User: What is the target, and where does the binder sit?

Expert: It is a bacterial aminoglycoside nucleotidyltransferase, an enzyme that inactivates aminoglycoside antibiotics. The site spans loops and neighbouring strands and helices, mixing acidic, polar and aromatic side chains.

User: Here is the target: MKSEDVLQIVTWLERAEIPVWLDGGWGVDALLSQQTRSHSDLDLVVRLEDAGQIEQTLAIYQFAIILNELPTRFVMKDANCRSVDFHTVQQDSSGQLIQVLQDGSPFHYPQDSLAGQGRIDSNVISCITPEAQMLCHTGYNPQAKDIHDVRLLQQYFNLPLPEEYVGVVTGSE

And the starting 68-residue minibinder: MRLRLAPGQSFLEFVYDIRRYAKENGISLIAAIREVFGDMSAEDFLRSPAVREQSRASRREISELLNQ

In silico complex, binder last:
């Protein structure tokens, strides 16, 4: 996935009046306003209510659903192997932002998680916040790319390391 | 009888099928995982290539299931 691909996909969705927020590795790099590593796919946070319209919009550009885990997420892929992983969000009855997991339990996003802003190739783009990114790197065994991203989030935004990363982030990159 | 990952089935959905099998047979989730994937600890399963290939969201859900 190249930066041009990210901008094209986001432009198609935004022109359809579908709000999107960069998540994952591209979201971290956007918050830093520079590409720090290669990314094989694009992760987007989207509203659950927009899932049908997202499918219709990207179908025009030859994307098809290859994985359906709604309400949690879905993955679309085109003929050129460009893959977009859509993580859905909604508000619960108290107004908190959640992603409903496959067992029906909520994953709670931090307050103001959709207020992030970054840049891809000098284009301003909506992102999840650095705090939301850091939380999204927790709860599983870190890989090298997770350690890379968490180190950058800590350094650039002065965020505390999650417990899983204490003593791990000091390695060479 | 053994569960198998169906063509096009997500890995997370397969783990939930294994959990249902475990409940139906009165065994732990890790015991059912061992019937499907071979003898290993819960930690070794979570570190396995099959789990590590999954999205962060899926890996988090799988880890949570094994900690229940």
């Amino acid at each position: 996935m190249k930066s041009e691909d990210v901008l094209q996909i986001v432009t198609w969705l935004e022109r359809a009046e579908i709000p999107v927020w960069l998540d994952g590795g591209w979201g971290v790099d956007a918050l830093l306003s520079q590409q720090t590593r290669s990314h094989s796919d694009l992760d987007l946070v989207v509203r659950l209510e927009d899932a049908g319209q997202i499918e219709q919009t990207l179908a025009i550009y030859q994307f098809a659903i290859i994985l359906n885990e709604l309400p949690t997420r879905f993955v679309m892929k085109d003929a050129n192997c460009r893959s977009v992983d859509f993580h859905t969000v909604q508000q619960d009855s108290s107004g908190q932002l959640i992603q409903v997991l496959q067992d029906g339990s909520p994953f709670h996003y931090p307050q103001d998680s959709l207020a992030g802003q970054g840049r891809i190739d000098s284009n301003v783009i909506s992102c999840i916040t650095p705090e939301a990114q850091m939380l999204c790197h927790t709860g599983y065994n870190p890989q090298a790319k997770d350690i890379h991203d968490v180190r950058l989030l800590q350094q650039y935004f002065n965020l505390p390391l999650p417990e899983e990363y204490v003593g791990v982030v000091t390695g060479s990159e | 009888m053994r569960l198998r990952l169906a063509p096009g089935q997500s890995f997370l959905e397969f783990v939930y099928d294994i959990r249902r099998y475990a409940k139906e047979n009165g065994i732990s989730l890790i015991a059912a995982i061992r019937e499907v994937f071979g003898d290993m600890s819960a930690e070794d399963f979570l570190r396995s290539p099959a789990v590590r290939e999954q999205s962060r969201a899926s890996r988090r859900e799988i880890s949570e299931l094994l900690n229940q």

How are edits judged?

Expert: Each round is compared with the baseline, the best design so far. Structures and outcomes alike come from computation, and nothing is measured in the lab.

User: What happens with phenylalanine in place of Arg56 and histidine in place of Glu61, both in the binder's fifth helix?

Expert: This is expected to be a much weaker binder. Arg56 hydrogen-bonds to target His137 and lies against Tyr140, while Glu61 bonds to the backbone of target Gln102. The variant has no reliable predicted placement, and either edit could be responsible.

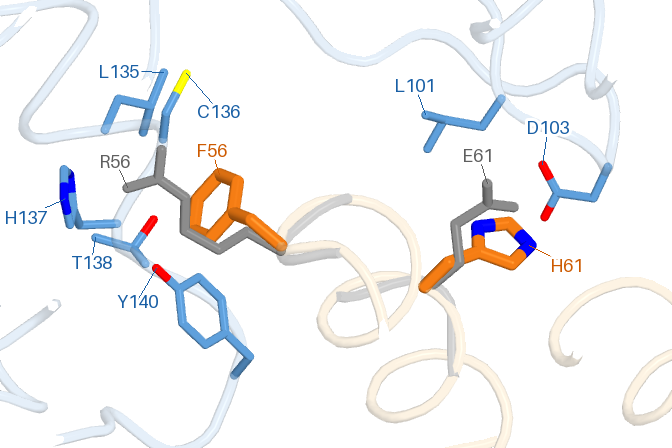
Phenylalanine in place of Arg56 and histidine in place of Glu61, overlaid on the baseline pose, with old side chains gray, new ones orange, and target residues including Asp103, His137 and Tyr140 blue. Throughout, dashed lines are the polar contacts of just the one model drawn; the description keeps to bonds found in a majority of the models.

User: And glutamine in place of Ser10, with glutamate in place of Leu12?

Expert: A much weaker binder is expected. Loop residue Ser10 hydrogen-bonds to target Glu69, and Leu12, in the first helix, rests on target Gln102. Added negative charge may suit this acidic area poorly, but the new contacts are too uncertain to tell.

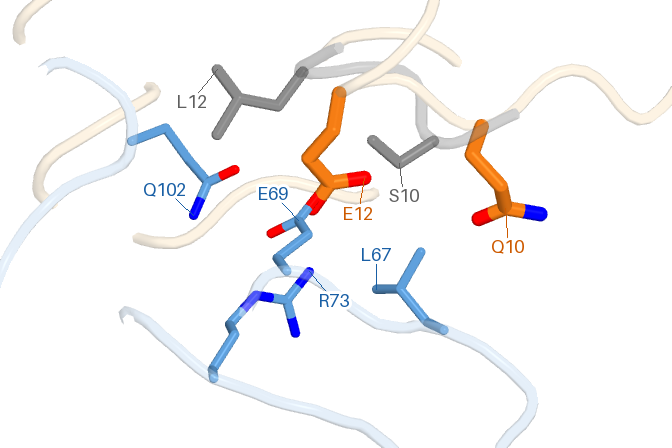
Glutamine in place of Ser10 and glutamate in place of Leu12, overlaid near target Glu69 and Gln102.

User: What about tyrosine in place of Arg47 and tryptophan in place of Arg56?

Expert: That pair is expected to make a far weaker binder. Arg47, in the third helix, contacts target Asn141, and Arg56 bonds to target His137. Two flexible cations become bulky rings, and no dependable arrangement emerges.

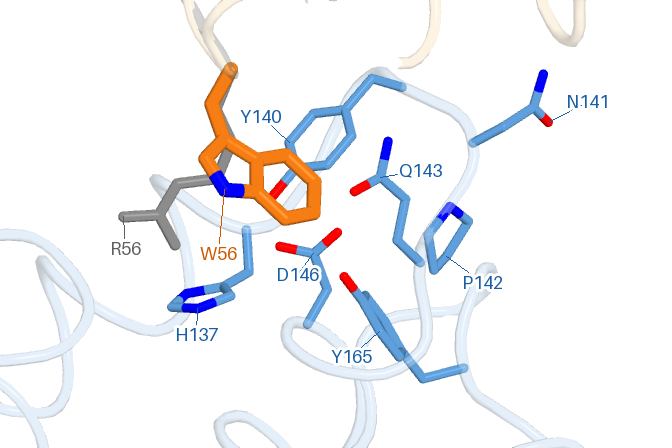
Tryptophan in place of Arg56, overlaid near target His137 and Tyr140.

User: Glycine in place of Ser58 and glutamine in place of Glu61?

Expert: The expectation is a much weaker binder, with its position unresolved. Ser58 only grazes target Glu69 and Arg73, whereas Glu61 lies against target Leu101 and Gln102. Glycine may loosen the fifth helix, or Glu61's carboxylate may matter.

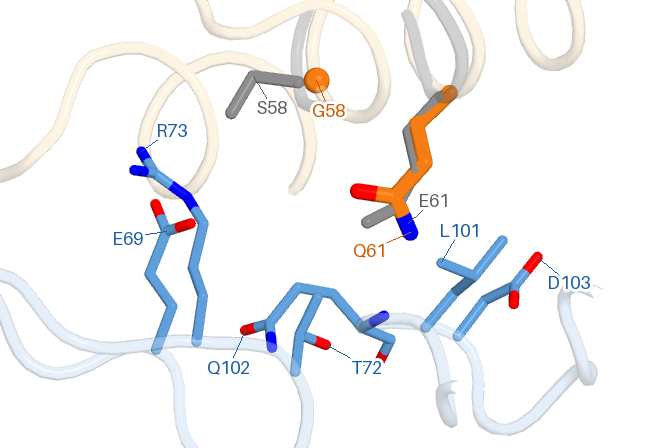
Glycine in place of Ser58 and glutamine in place of Glu61, overlaid near target Arg73 and Gln102.

User: How does phenylalanine in place of Arg56 fare with asparagine in place of Arg59?

Expert: It is expected to be a far weaker binder. Arg59, in the fifth helix, forms a salt bridge with target Asp146, leans on Tyr140 and bonds to the Asn141 backbone. Short, neutral asparagine cannot supply that bridge, though Arg56 is lost too and the variant cannot be placed reliably.

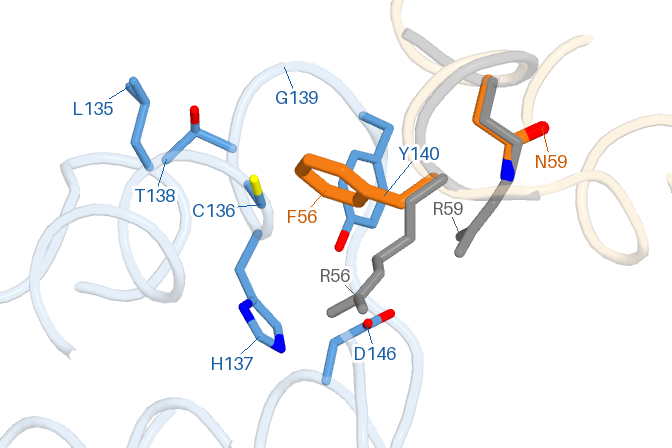
Phenylalanine in place of Arg56 and asparagine in place of Arg59, overlaid near target Tyr140 and Asp146.

User: Arginine in place of Tyr16 and methionine in place of Arg59?

Expert: Again, a much weaker binder is expected. Tyr16, in the first helix, contacts target Gln102 and Asp103. Methionine keeps much of Arg59's length but lacks the charge that pairs with target Asp146. That is a plausible cause, with no trustworthy complex to confirm it.

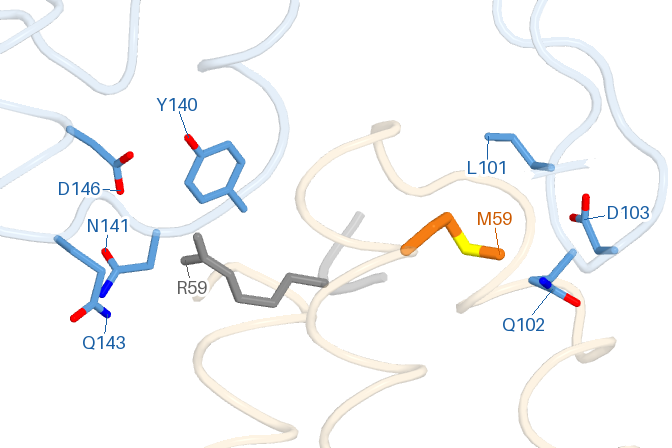
Methionine in place of Arg59, with target Tyr140, Asn141 and Asp146.

User: What of methionine in place of Ser10 and glutamate in place of Arg52?

Expert: This variant is expected to be a far weaker binder. Methionine cannot keep Ser10's side-chain hydrogen bond to target Glu69. Arg52, in the fourth helix, bonds to target Gln143 through its own backbone, which glutamate could also do, so charge reversal may matter more. The new geometry is uncertain.

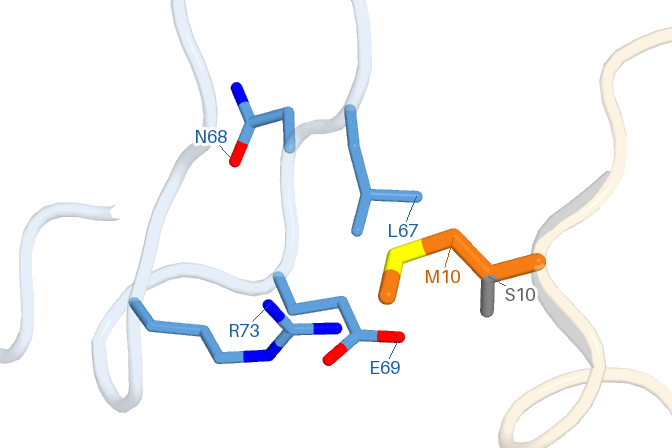
Methionine in place of Ser10, overlaid near target Leu67 and Glu69.

User: And aspartate in place of Arg47 with serine in place of Ala57?

Expert: This is expected to be a much stronger binder, and it becomes the baseline. Asp47 hydrogen-bonds to target Asn141, which arginine merely rests against. In the fifth helix, Ala57 brushes target His87, while serine also skims Thr72, Arg73, Gln99 and Leu101.

Elsewhere, binder Ser55 gains contact with target Arg73 and a hydrogen bond to His87. Arg56 trades its bond to target His137 for a salt bridge with Asp23, and binder Tyr16 eases off target Gln102. The helix seems to seat better, but neither edit can take sole credit.

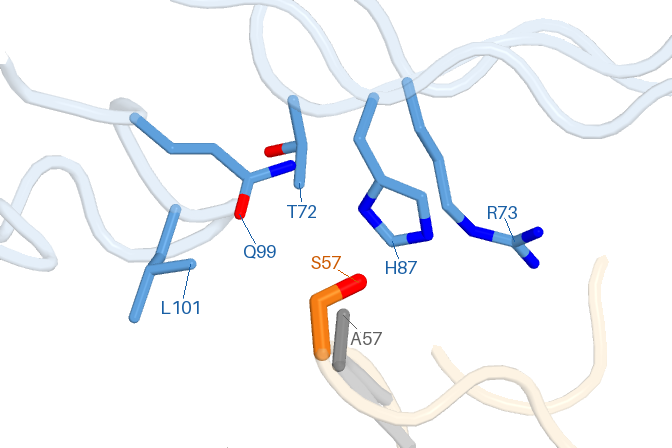
Serine in place of Ala57, with target Thr72, Arg73 and His87.

User: Leucine in place of Ile27, asparagine in place of Asp39 and arginine in place of Ser63?

Expert: Predicted binding is about the same, so the baseline stays. Loop positions 27 and 39 have no consistent target contact before or after. Arg63, in the fifth helix, sits more closely on target Gly139 and Tyr140 than serine does, and Ser55 gains a bond to target Arg73. However, Ser55 and Arg56 lose their bonds to target His87 and Tyr109 respectively, perhaps cancelling the gains.

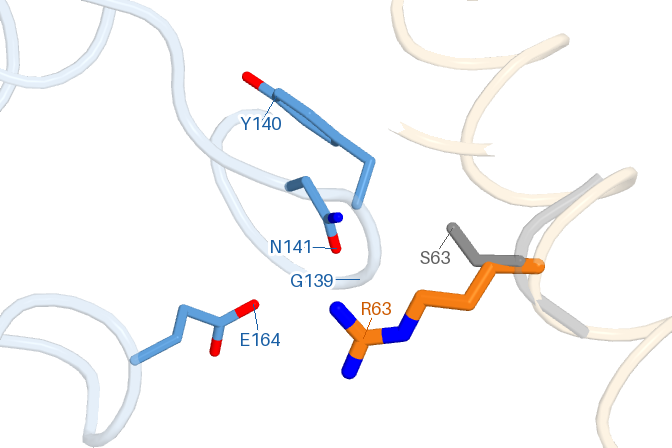
Arginine in place of Ser63, with target Gly139 and Tyr140.

User: How about histidine in place of Tyr16 and methionine in place of Arg59?

Expert: A far weaker binder is expected, with no settled placement. Tyr16 now only brushes the target, so losing Arg59's salt bridge to target Asp146 is the likelier cause.

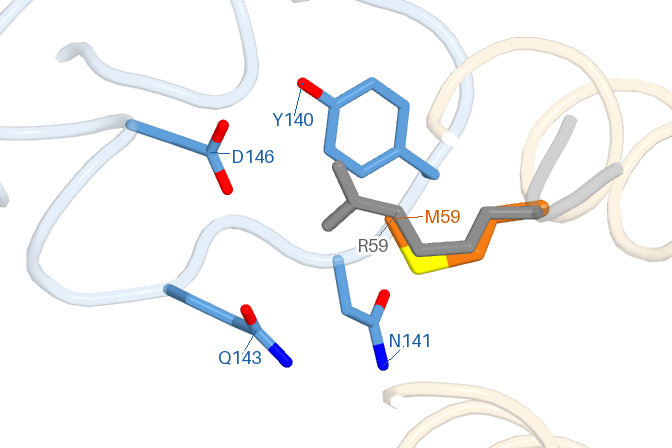
Methionine in place of Arg59, beside target Tyr140 and Asp146.

User: Threonine in place of Leu46, tryptophan in place of Arg60 and threonine in place of Ser63?

Expert: Together they are expected to give a stronger binder, and all three enter the baseline. Thr46, in the third helix, turns a glancing contact with target Asn141 into a hydrogen bond. Trp60, in the fifth, keeps arginine's contacts with target Phe107, Gly139 and the Thr138 backbone. It loses the bond to the target's Cys136 backbone but lies against that residue, Leu101 and Tyr140, so a broad ring may suit this partly nonpolar patch. Position 63 stays in light contact, and Arg59 regains its bond to the backbone of target Asn141.

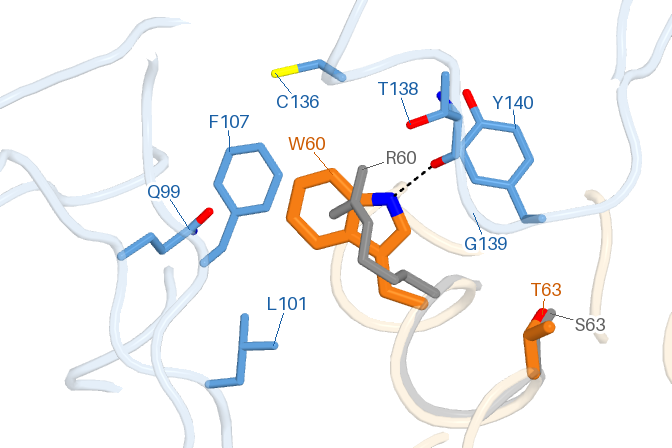
Tryptophan in place of Arg60 and threonine in place of Ser63, with target Phe107, Gly139 and Tyr140.

User: What about alanine in place of Leu12, phenylalanine in place of Arg56 and isoleucine in place of Glu61?

Expert: The result is expected to be a much weaker binder, and its fit is unresolved. Phenylalanine cannot reproduce Arg56's links to target Asp23 and Tyr109. Isoleucine lacks the carboxylate that can bond to the backbone of target Gln102 and Asp103, and alanine offers Gln102 less surface than leucine. Any of these could contribute.

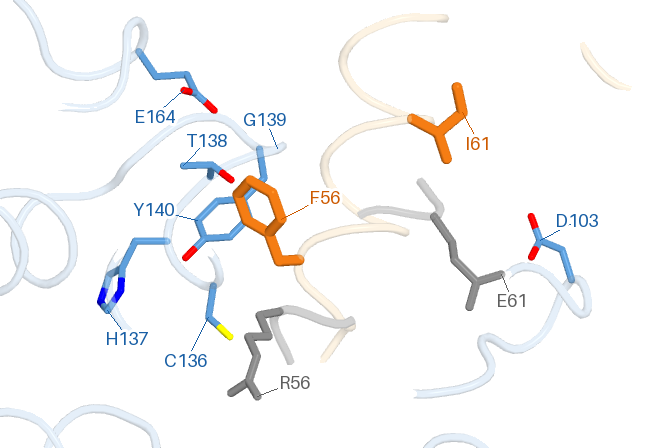
Phenylalanine in place of Arg56 and isoleucine in place of Glu61, overlaid near target Asp103, Cys136 and Tyr140.

User: Leucine in place of Thr46 and alanine in place of Arg52?

Expert: A stronger binder is expected, and both edits carry forward. Restoring Leu46 gives up the hydrogen bond to target Asn141, so that bond appears dispensable. Ala52 rests on target Gln143 just as arginine does, while Trp60 shifts its packing from target Leu101 to Thr138. These contacts do not clearly explain the gain.

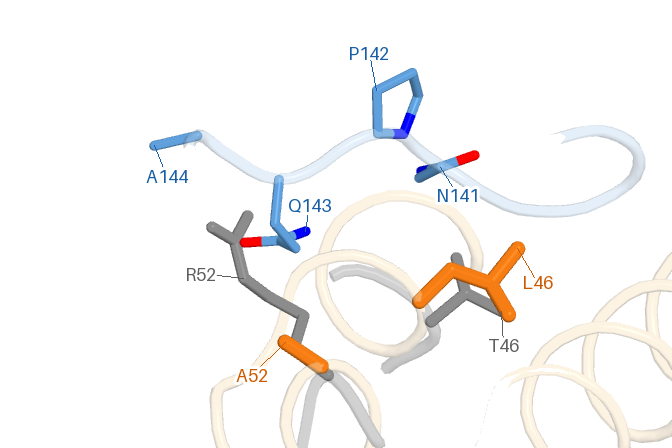
Leucine in place of Thr46 and alanine in place of Arg52, with target Asn141 and Gln143.

User: And histidine in place of Tyr16 with alanine in place of Arg56?

Expert: That is expected to be a far weaker binder, without a credible docked position. Tyr16 makes little contact, whereas Arg56 reaches target Asp23 and Tyr109 and nestles against His87, Cys136 and Tyr140. Small and aromatic replacements both accompany losses, suggesting that arginine's reach and charge matter.

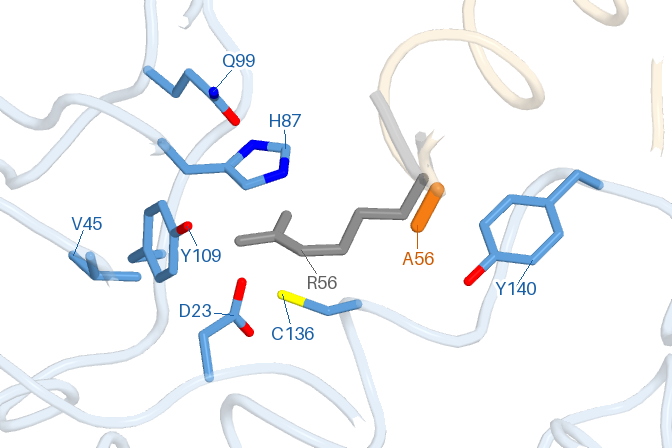
Alanine in place of Arg56, overlaid near target Asp23, His87 and Tyr109.

User: Aspartate in place of Ser57 and glutamine in place of Glu61?

Expert: The expectation is a weaker binder. Unlike the lightly touching serine, Asp57 forms a salt bridge with target Arg73 and bonds to His87 and Gln102, but it sits near the like-charged Glu69. Gln61 loses glutamate's bonds to the backbone of target Gln102 and Asp103, and Ser55 loses its bonds to target Asp85 and His87. These costs may outweigh both the new contacts and the relief of Glu61's repulsion with target Asp103.

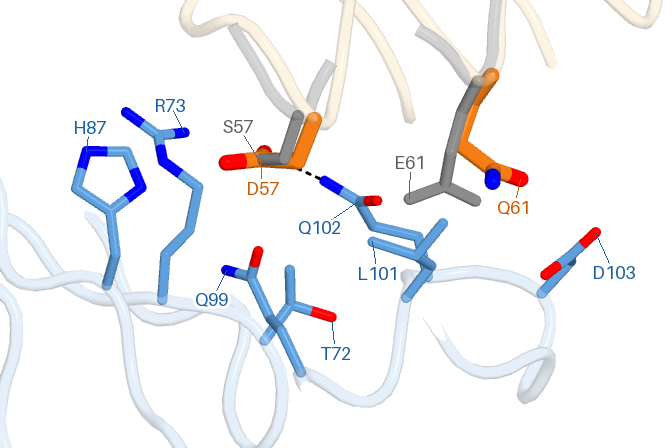
Aspartate in place of Ser57 and glutamine in place of Glu61, with target Arg73, His87 and Gln102.

User: Valine in place of Ser10, arginine in place of Tyr16 and histidine in place of Arg59?

Expert: This round is expected to yield a much weaker binder, whose contacts cannot be read reliably. Valine lacks Ser10's hydroxyl for target Glu69, and Tyr16 is peripheral. Histidine, shorter than arginine and mostly neutral, is probably a poor partner for target Asp146.

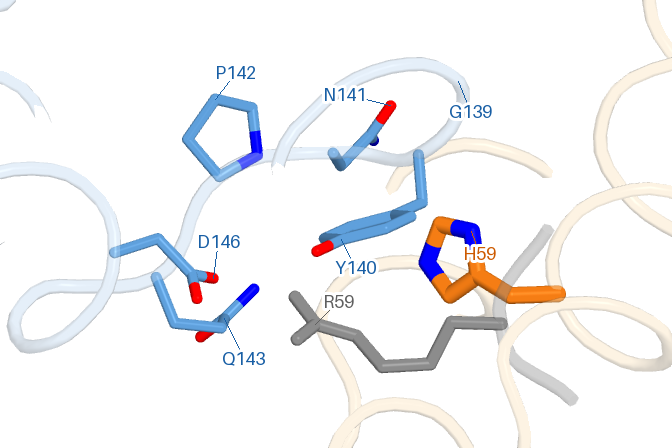
Histidine in place of Arg59, overlaid near target Tyr140 and Asp146.

User: What about leucine in place of Ser10 and tyrosine in place of Trp60?

Expert: It is expected to bind about equally well, leaving the baseline unchanged. Leu10 still lies against target Leu67 and Glu69, without serine's hydrogen bond. Tyr60 keeps contact with target Phe107 and Gly139 and swaps Thr138 for Leu101. Binder Ser55 trades its bonds to target Asp85 and His87 for one to Arg73. Either ring seems acceptable, and Ser10's bond looks optional.

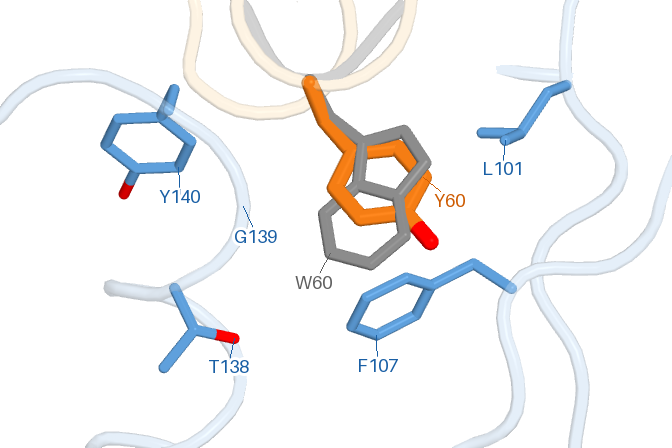
Tyrosine in place of Trp60, with target Leu101, Phe107 and Gly139.

User: Which design ranks highest overall?

Expert: The current baseline: MRLRLAPGQSFLEFVYDIRRYAKENGISLIAAIREVFGDMSAEDFLDSPAVAEQSRSSRWEITELLNQ

It carries aspartate in place of Arg47, alanine in place of Arg52, serine in place of Ala57, tryptophan in place of Arg60 and threonine in place of Ser63. It is expected to be a much stronger binder than the start, and its interface is confidently predicted.

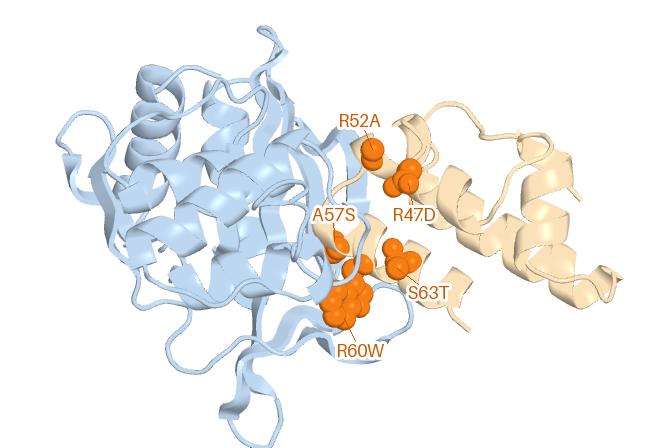
The whole final complex, with the target pale blue, the binder pale orange and side chains that differ from the start as orange spheres.

User: So what does this target want from a binder?

Expert: The predictions favor an interface carried by the fifth helix, though edits always come in groups, so individual roles are inferred. They favor arginine at 56 for target Asp23 and Tyr109, arginine at 59 for target Asp146, an aromatic ring at 60 against target Phe107 and Gly139, and glutamate at 61 for the backbone of target Gln102 and Asp103.

Around that core, they favor compact side chains: aspartate at 47 bonding to target Asn141, alanine at 52 against target Gln143, serines at 55 and 57 near target His87, and threonine at 63 bonding to the backbone of target Gly139. Leu12 adds packing against target Gln102, while position 10 accepts serine or leucine.

They argue against replacing Arg56, Arg59 or Glu61, since every variant that does so is expected to be a weaker binder. New acidic residues at 12, 52 or 57 and glycine at 58 also warrant caution, though the evidence there is thinner.